Mutating a nanobody against a Clp R domain-containing protein

The target is a Clp R domain-containing protein from the Terrabacteria group: MQEARTSPRMKRVLERAAEIGWVHTGEPFVGTENVLRALVEDQDGIAASVLRELGVTHRIAERLDQIMSSTSYRTPSRTLHVTPPDE

The starting nanobody, numbered sequentially along its chain: QVQLQESGGGLVQAGGSLRLSCTTSGFTSGRRSVSWFRQAPGEEREFVGAILWSRGSIYYADSVKGRFTISRDNAKNTFYLQMNSLKTEDTAVYYCAALYYDSETLTFYTYWGQGTQVTVSS

This is the structural model for those sequences.
């Protein structure tokens, strides 16, 4: 079995996406909304370049920030019952 | 064998200050984001603030902005939470947590300290 290779840029994007989600939710979950937000801010990446060509970069970032900052994004379906390790 | 250890908690009067420390060990790189959370009895865990690796940014919850400051000492592998102008509402167990990305497995891990009690009396 051969594993897919991941570019250094993609690894940075995934790390950034996790940080973005973590700030909003307190969990190390990476959702597609977090990845898209990270891709949009990765200005030298091909994905961001295409979105800029299409003229949608700022609209995407603004809308994602609105959604991730909303109460419904962080509450009932995302209520956290995290018990810190105490062993 | 990543470990995080909080210290510096205690009892303080309202208006006072405390500095919490989070000493990290077992990380093989400096690529780590560290966050402070707190939890009072019967309440959900609350984000306090974070220092994020990828952007170097520092973020704070609105409830602590202007009163709390996060800093780091790379030589000591230690992160600090300076808490000023403490209020009784700040009473909680404070935890540091680290976010680590394993690029070989594409997996994210969090590591938590044991917590340190902060009690603010009126």
């Amino acid at each position: 079995m051969q594993e897919a290779r991941t570019s250094p840029r993609m690894k940075r994007v995934l790390e950034r996406a996790a940080e973005i989600g973590w700030v909003h939710t307190g969990e190390p979950f990476v959702g597609t909304e977090n990845v898209l937000r990270a891709l949009v801010e990765d200005q030298d990446g091909i994905a961001a370049s295409v979105l800029r060509e299409l003229g949608v970069t700022h609209r995407i970032a603004e809308r994602l920030d609105q959604i991730m900052s909303s109460t419904s994004y962080r509450t009932p379906s995302r209520t956290l019952h995290v018990t810190p390790p105490d062993e | 064998q990543v470990q995080l250890q909080e210290s510096g908690g205690g009892l303080v009067q309202a208006g006072g200050s405390l500095r919490l420390s989070c000493t990290t060990s077992g990380f093989t790189s400096g690529r780590r984001s560290v966050s402070w959370f707190r939890q009072a009895p019967g309440e959900e865990r609350e984000f306090v603030g974070a220092i994020l690796w990828s952007r170097g940014s520092i973020y704070y919850a609105d409830s602590v902005k202007g009163r709390f400051t996060i800093s780091r000492d790379n030589a000591k592998n230690t992160f600090y939470l300076q808490m000023n102008s403490l209020k009784t509402e700040d009473t909680a167990v404070y935890y540091c947590a680290a976010l680590y990305y394993d690029s070989e497995t594409l997996t994210f891990y969090t590591y938590w300290g044991q917590g340190t009690q902060v009690t603010v009396s009126s």

All structures and outcomes here are computed predictions, not laboratory measurements.

Step 1. How would binding shift if the binder took on Ser33→Lys in CDR1?

Result: It is predicted to weaken. Ser33 hydrogen-bonds to target Glu19, whereas the mutant cannot be placed reliably. Lysine may be too long here despite its complementary charge.

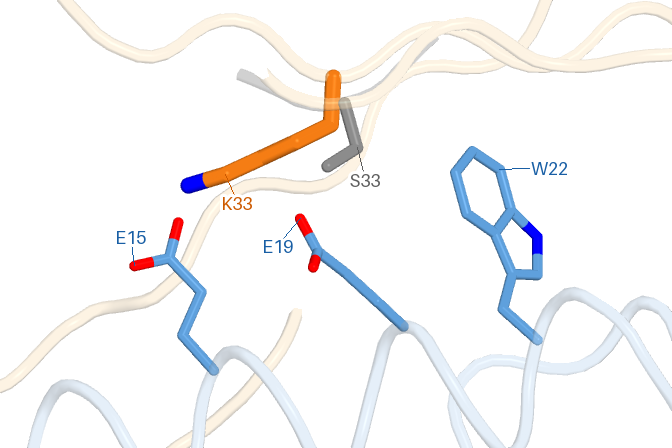
Ser33→Lys overlaid on the earlier pose, with the old side chain gray, the new one orange and target Glu15, Glu19 and Trp22 blue. The close-ups each come from a single predicted structure, whose polar contacts are dashed; the text follows the consensus of the predictions, so the two can differ.

Step 2. Does Arg55→Trp in CDR2 make a better binder than the current lead?

Result: No, they are predicted to be on par, so the starting design stays. Arginine grazes target Arg16, while tryptophan rests against target Arg16 and Glu41 without evident benefit.

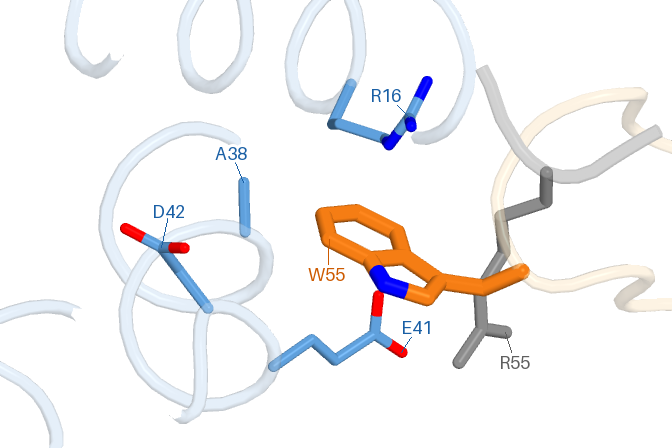
Arg55→Trp beside target Arg16 and Glu41.

Step 3. What consequence does Val34→Tyr + Tyr101→Phe have for binding?

Result: Predicted binding becomes stronger, making this the current lead. In CDR1, Tyr34 brushes target Trp22, where valine had no steady contact. In CDR3, Phe101 keeps target Glu15 and adds Lys11, which binder Ser103 and Leu106 also reach as the pose shifts. Losing the hydroxyl may favor nonpolar packing, but neither mutation is tested alone.

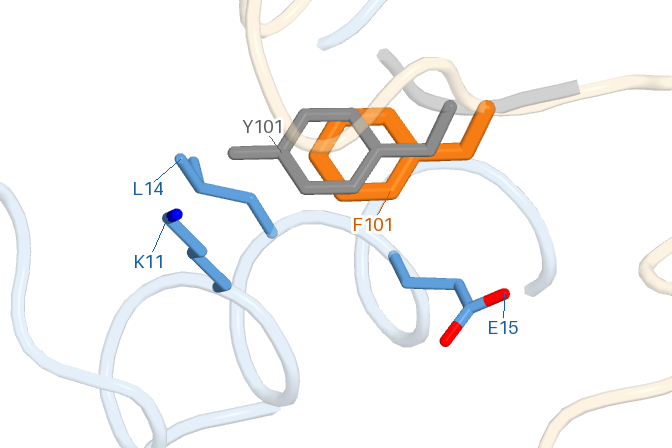
Tyr101→Phe beside target Lys11, Leu14 and Glu15.

Step 4. If you tried Ser35→Tyr + Phe108→Leu, what would you anticipate?

Result: A large predicted decline. In the current lead, Ser35 of CDR1 touches target Trp22, and Phe108 of CDR3 covers target Leu14, Ala18 and Val30. The mutant has no dependable pose, so crowding by tyrosine is only a guess.

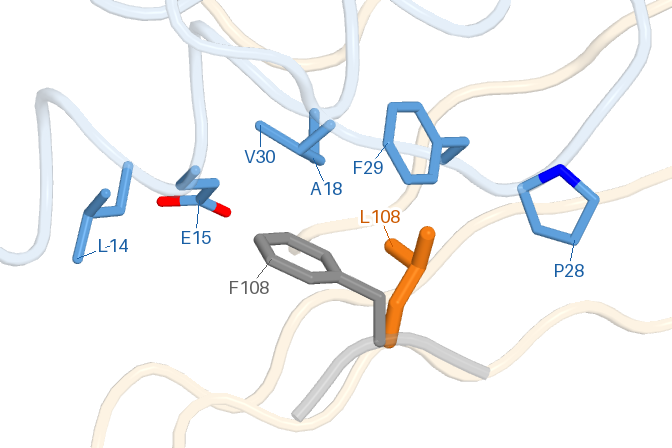
Phe108→Leu beside target Leu14, Ala18 and Val30.

Step 5. Should Phe108→Pro go into the affinity-maturation round?

Result: Yes; it boosts predicted binding and joins the current lead. Proline keeps target Ala18 and Val30 and trades Leu14 for Pro28. Binder Phe101 takes over target Leu14, and binder Thr110 hydrogen-bonds to target Trp22, although binder Ser103 loses its backbone bond to target Lys11. The compact, rigid ring may seat CDR3 better.

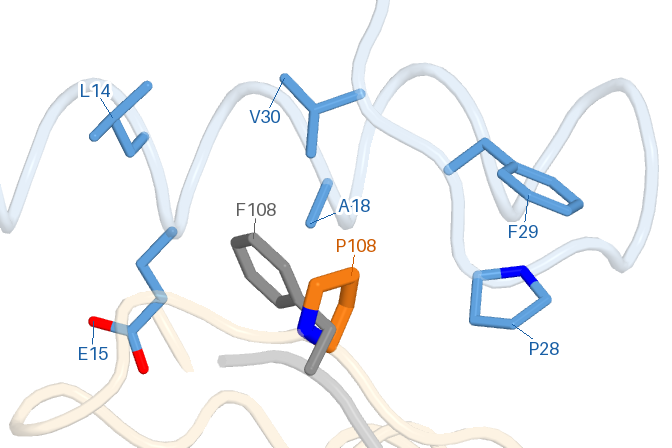
Phe108→Pro beside target Ala18, Pro28 and Val30.

Step 6. How would binding shift with Leu99→Tyr in CDR3?

Result: It is expected to weaken. Tyrosine retains leucine's contacts with target Ala18, Glu19 and Trp22 and hydrogen-bonds to the Glu19 backbone. However, the pose moves, and losses include the salt bridge from binder Arg31 to target Glu15. The larger ring probably displaces its neighbors.

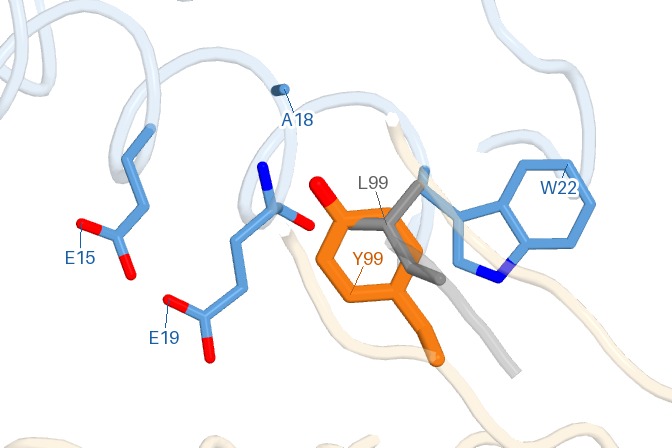
Leu99→Tyr beside target Ala18, Glu19 and Trp22.

Step 7. Is the Ser54→Asp + Phe101→His version a better binder than the current lead?

Result: No, it is predicted to be far poorer. Ser54 in CDR2 hydrogen-bonds to target Glu19, and Phe101 lies against target Leu14 and Glu15. Aspartate might repel Glu19 and histidine might pack less well, but the mutant's placement is too uncertain to tell.

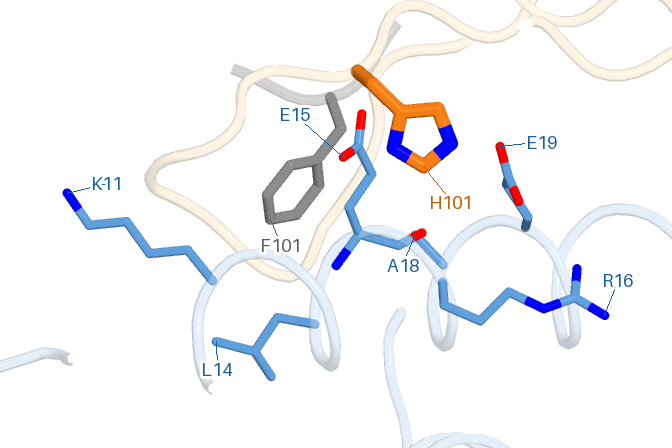
Phe101→His overlaid on the earlier pose, beside target Leu14, Glu15 and Glu19.

Step 8. What does Leu99→Glu do to binding?

Result: Predicted binding becomes much weaker. Glutamate keeps target Trp22 but loses Ala18 and Glu19. Putting a charge on this largely nonpolar patch, near an acidic residue, is probably costly.

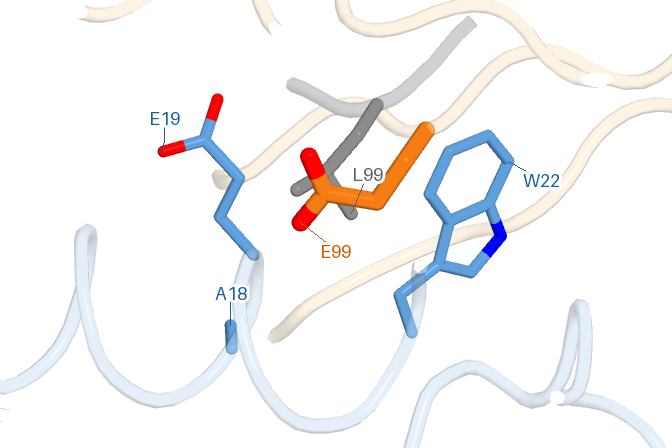
Leu99→Glu beside target Ala18, Glu19 and Trp22.

Step 9. What would you anticipate from Arg55→Glu + Phe101→His?

Result: A steep decline in modelled binding. Arg55's salt bridge to target Glu41 gives way to two neighboring negative charges. His101 keeps target Glu15, but both it and binder Leu106 lose target Leu14. Either change could contribute.

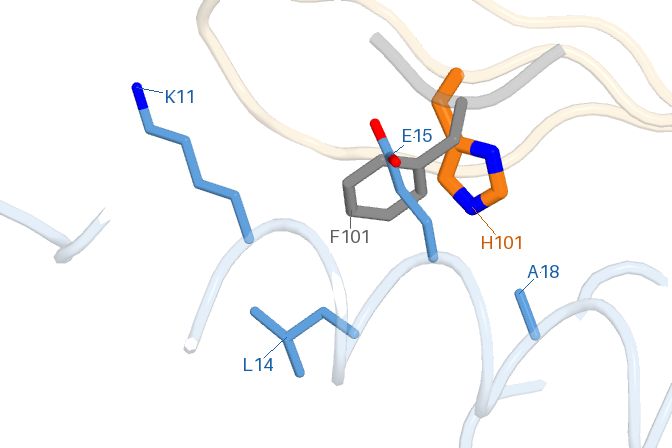
Phe101→His beside target Leu14 and Glu15.

Step 10. Should Phe101→Tyr + Ser103→Pro be carried forward?

Result: No; the pair undermines predicted binding. Tyr101 keeps target Leu14 and Glu15 and adds Ala18, while Pro103, like serine, only skims target Lys11. Binder Leu106 loses that lysine, but the contacts do not clearly explain the decline.

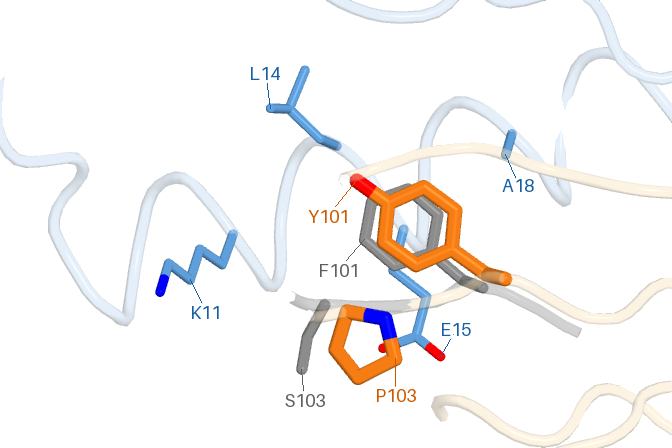
Phe101→Tyr + Ser103→Pro beside target Lys11, Leu14, Glu15 and Ala18.

Step 11. How would binding respond to Leu52→Tyr + Arg55→Trp in CDR2?

Result: It is predicted to weaken. Tyr52 keeps target Glu19 and Val23 and adds Arg16, but Trp55 forfeits the salt bridge to target Glu41 and finds no lasting partner. Arg55→Trp was neutral before that bridge existed, so its loss or the bulkier Tyr52 could be responsible.

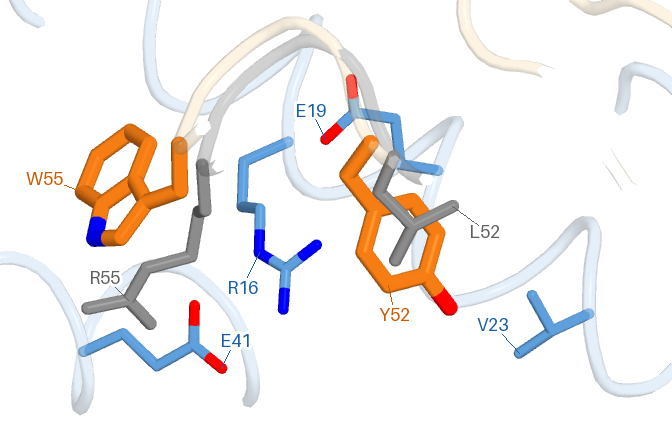
Leu52→Tyr + Arg55→Trp beside target Arg16, Glu19, Val23 and Glu41.

Step 12. Does Ser57→Asp + Thr110→Gln make a better binder than the current lead?

Result: Yes, it is predicted to bind better and becomes the current lead. In CDR2, Asp57 forms a salt bridge with target Arg16, where serine had no steady partner. In CDR3, Gln110 keeps target Pro28 and swaps threonine's hydrogen bond to target Trp22 for one to the Gly26 backbone. Binder Ser54 and Arg55 also engage target Arg16. Charge pairing and glutamine's longer reach may both help.

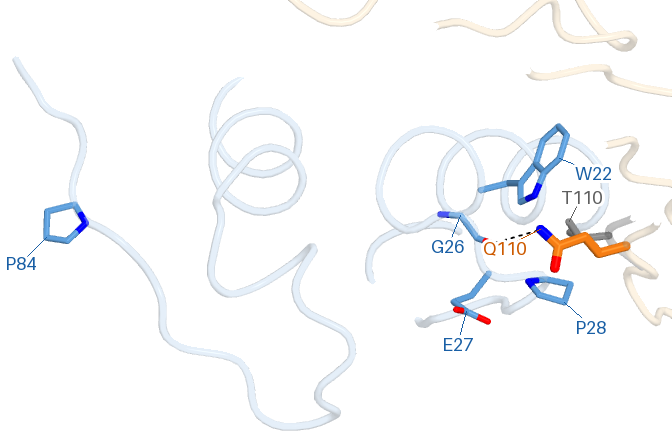
Thr110→Gln beside target Trp22, Gly26 and Pro28.

Step 13. What consequence does Ser33→Ala + Phe101→Asn have?

Result: Computed binding becomes much weaker. Ala33 still touches target Trp22 but lacks the hydroxyl that bonded to Glu19. Asn101 hydrogen-bonds to target Glu15 but abandons Leu14, and binder Asp57 loses its salt bridge. The new polar contact apparently cannot repay these losses.

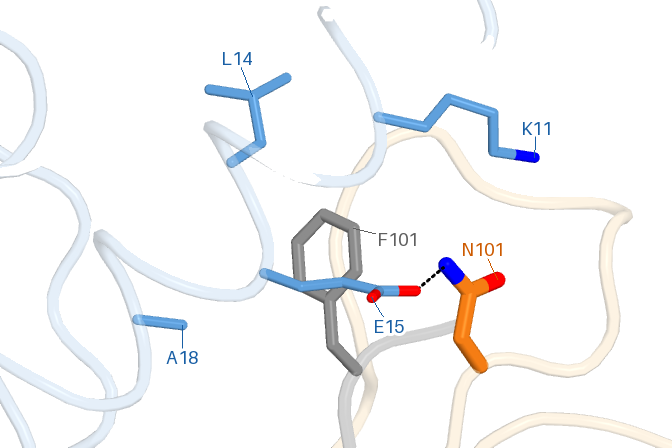
Phe101→Asn beside target Leu14 and Glu15.

Step 14. If you tried Trp53→Lys + Asp57→Tyr in CDR2, what would you expect?

Result: A predicted decline. Lys53 preserves the backbone bond to target Glu19 and pairs with target Glu15, but the pose shifts and binder Arg31 loses that same partner. Tyr57 leans on target Arg16 without aspartate's charge. The salt bridge gained seems not to offset those broken.

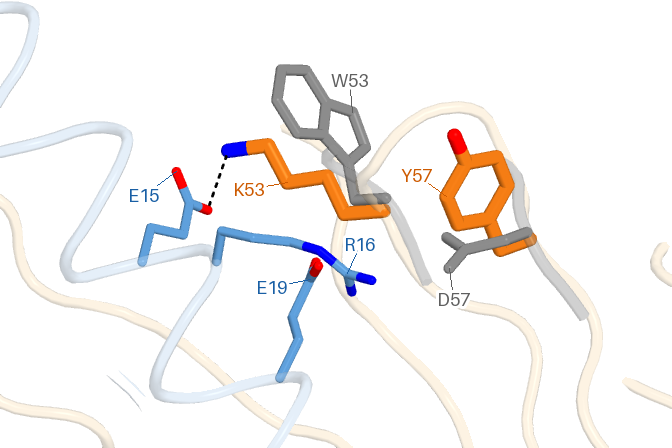
Trp53→Lys + Asp57→Tyr beside target Glu15, Arg16 and Glu19.

Step 15. Should Arg31→His + Leu52→Trp go into affinity maturation?

Result: No; predicted binding falls sharply. In CDR1, His31 only grazes target Glu15, arginine's salt-bridge partner. Trp52 adds target Trp22 to leucine's contacts, but binder Trp53 and Ser54 lose hydrogen bonds to target Glu19 and Arg16, respectively. Lost charge and added bulk are both plausible causes.

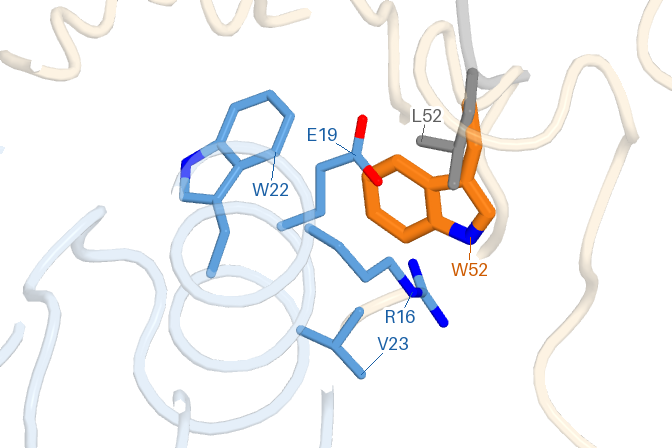
Leu52→Trp, with the old binder overlaid on the new pose, beside target Glu19, Trp22 and Val23.

Step 16. How would binding shift with Arg31→Asn + Phe101→Glu?

Result: It is expected to weaken greatly. Asn31 reduces the salt bridge with target Glu15 to a hydrogen bond. Glu101 sits near negatively charged target Glu19, and both it and binder Leu106 lose target Leu14. Repulsion probably compounds the lost packing.

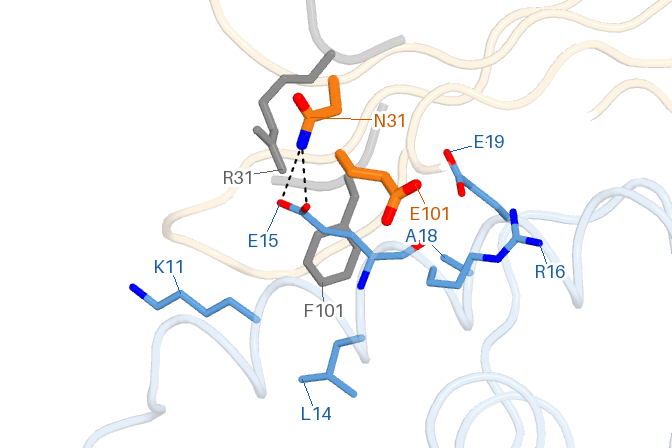
Arg31→Asn + Phe101→Glu beside target Leu14, Glu15 and Glu19.

Step 17. Is the Arg31→Leu + Arg55→Ser version better than the current lead?

Result: No, it is modelled as a poorer binder. Neither new residue holds a steady contact, so the arginines' salt bridges to target Glu15 and Glu41 disappear. The pose shifts and binder Arg32 pairs with target Glu15 instead, perhaps cushioning the loss.

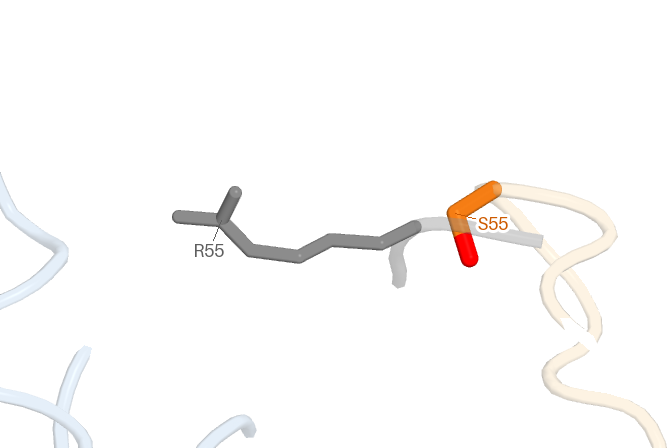
Arg55→Ser, with the old binder overlaid on the new pose and no target residue near enough to draw.

The best design overall carries Val34→Tyr + Ser57→Asp + Tyr101→Phe + Phe108→Pro + Thr110→Gln. It is predicted to bind far better than the starting nanobody, with moderate confidence in its modelled interface.

Its sequence: QVQLQESGGGLVQAGGSLRLSCTTSGFTSGRRSYSWFRQAPGEEREFVGAILWSRGDIYYADSVKGRFTISRDNAKNTFYLQMNSLKTEDTAVYYCAALYFDSETLTPYQYWGQGTQVTVSS

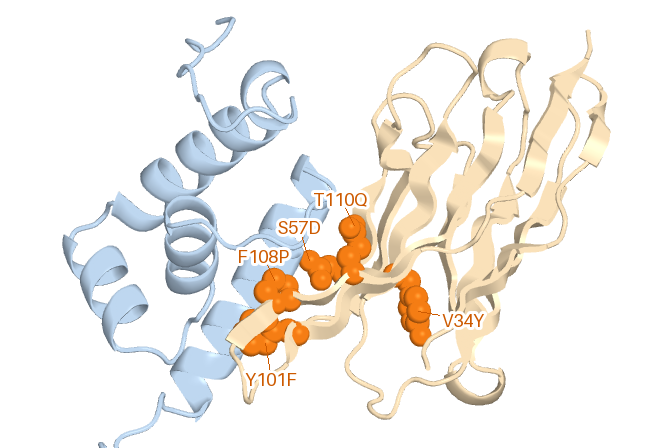
The final complex, with the target pale blue, the binder pale orange and the mutated side chains as orange spheres.

The predictions favor a binder that covers target Leu14, Ala18, Trp22, Pro28 and Val30 with nonpolar CDR3 side chains: leucine at 99, phenylalanine at 101 and compact proline at 108. Around these they favor complementary charges, with binder Arg31 facing target Glu15, binder Asp57 facing target Arg16 and, less certainly, binder Arg55 facing target Glu41. Small serines at binder positions 33 and 54 hydrogen-bond to target Glu19, and binder Gln110 reaches the backbone of target Gly26.

They disfavor lysine at binder position 33, tyrosine or glutamate at 99, polar residues at 101, acids at 54 or 55, large rings at 35 or 52, and removal of Arg31. Only the preferences at 33, 99 and 108 rest on single mutations; the rest are inferred from pairs.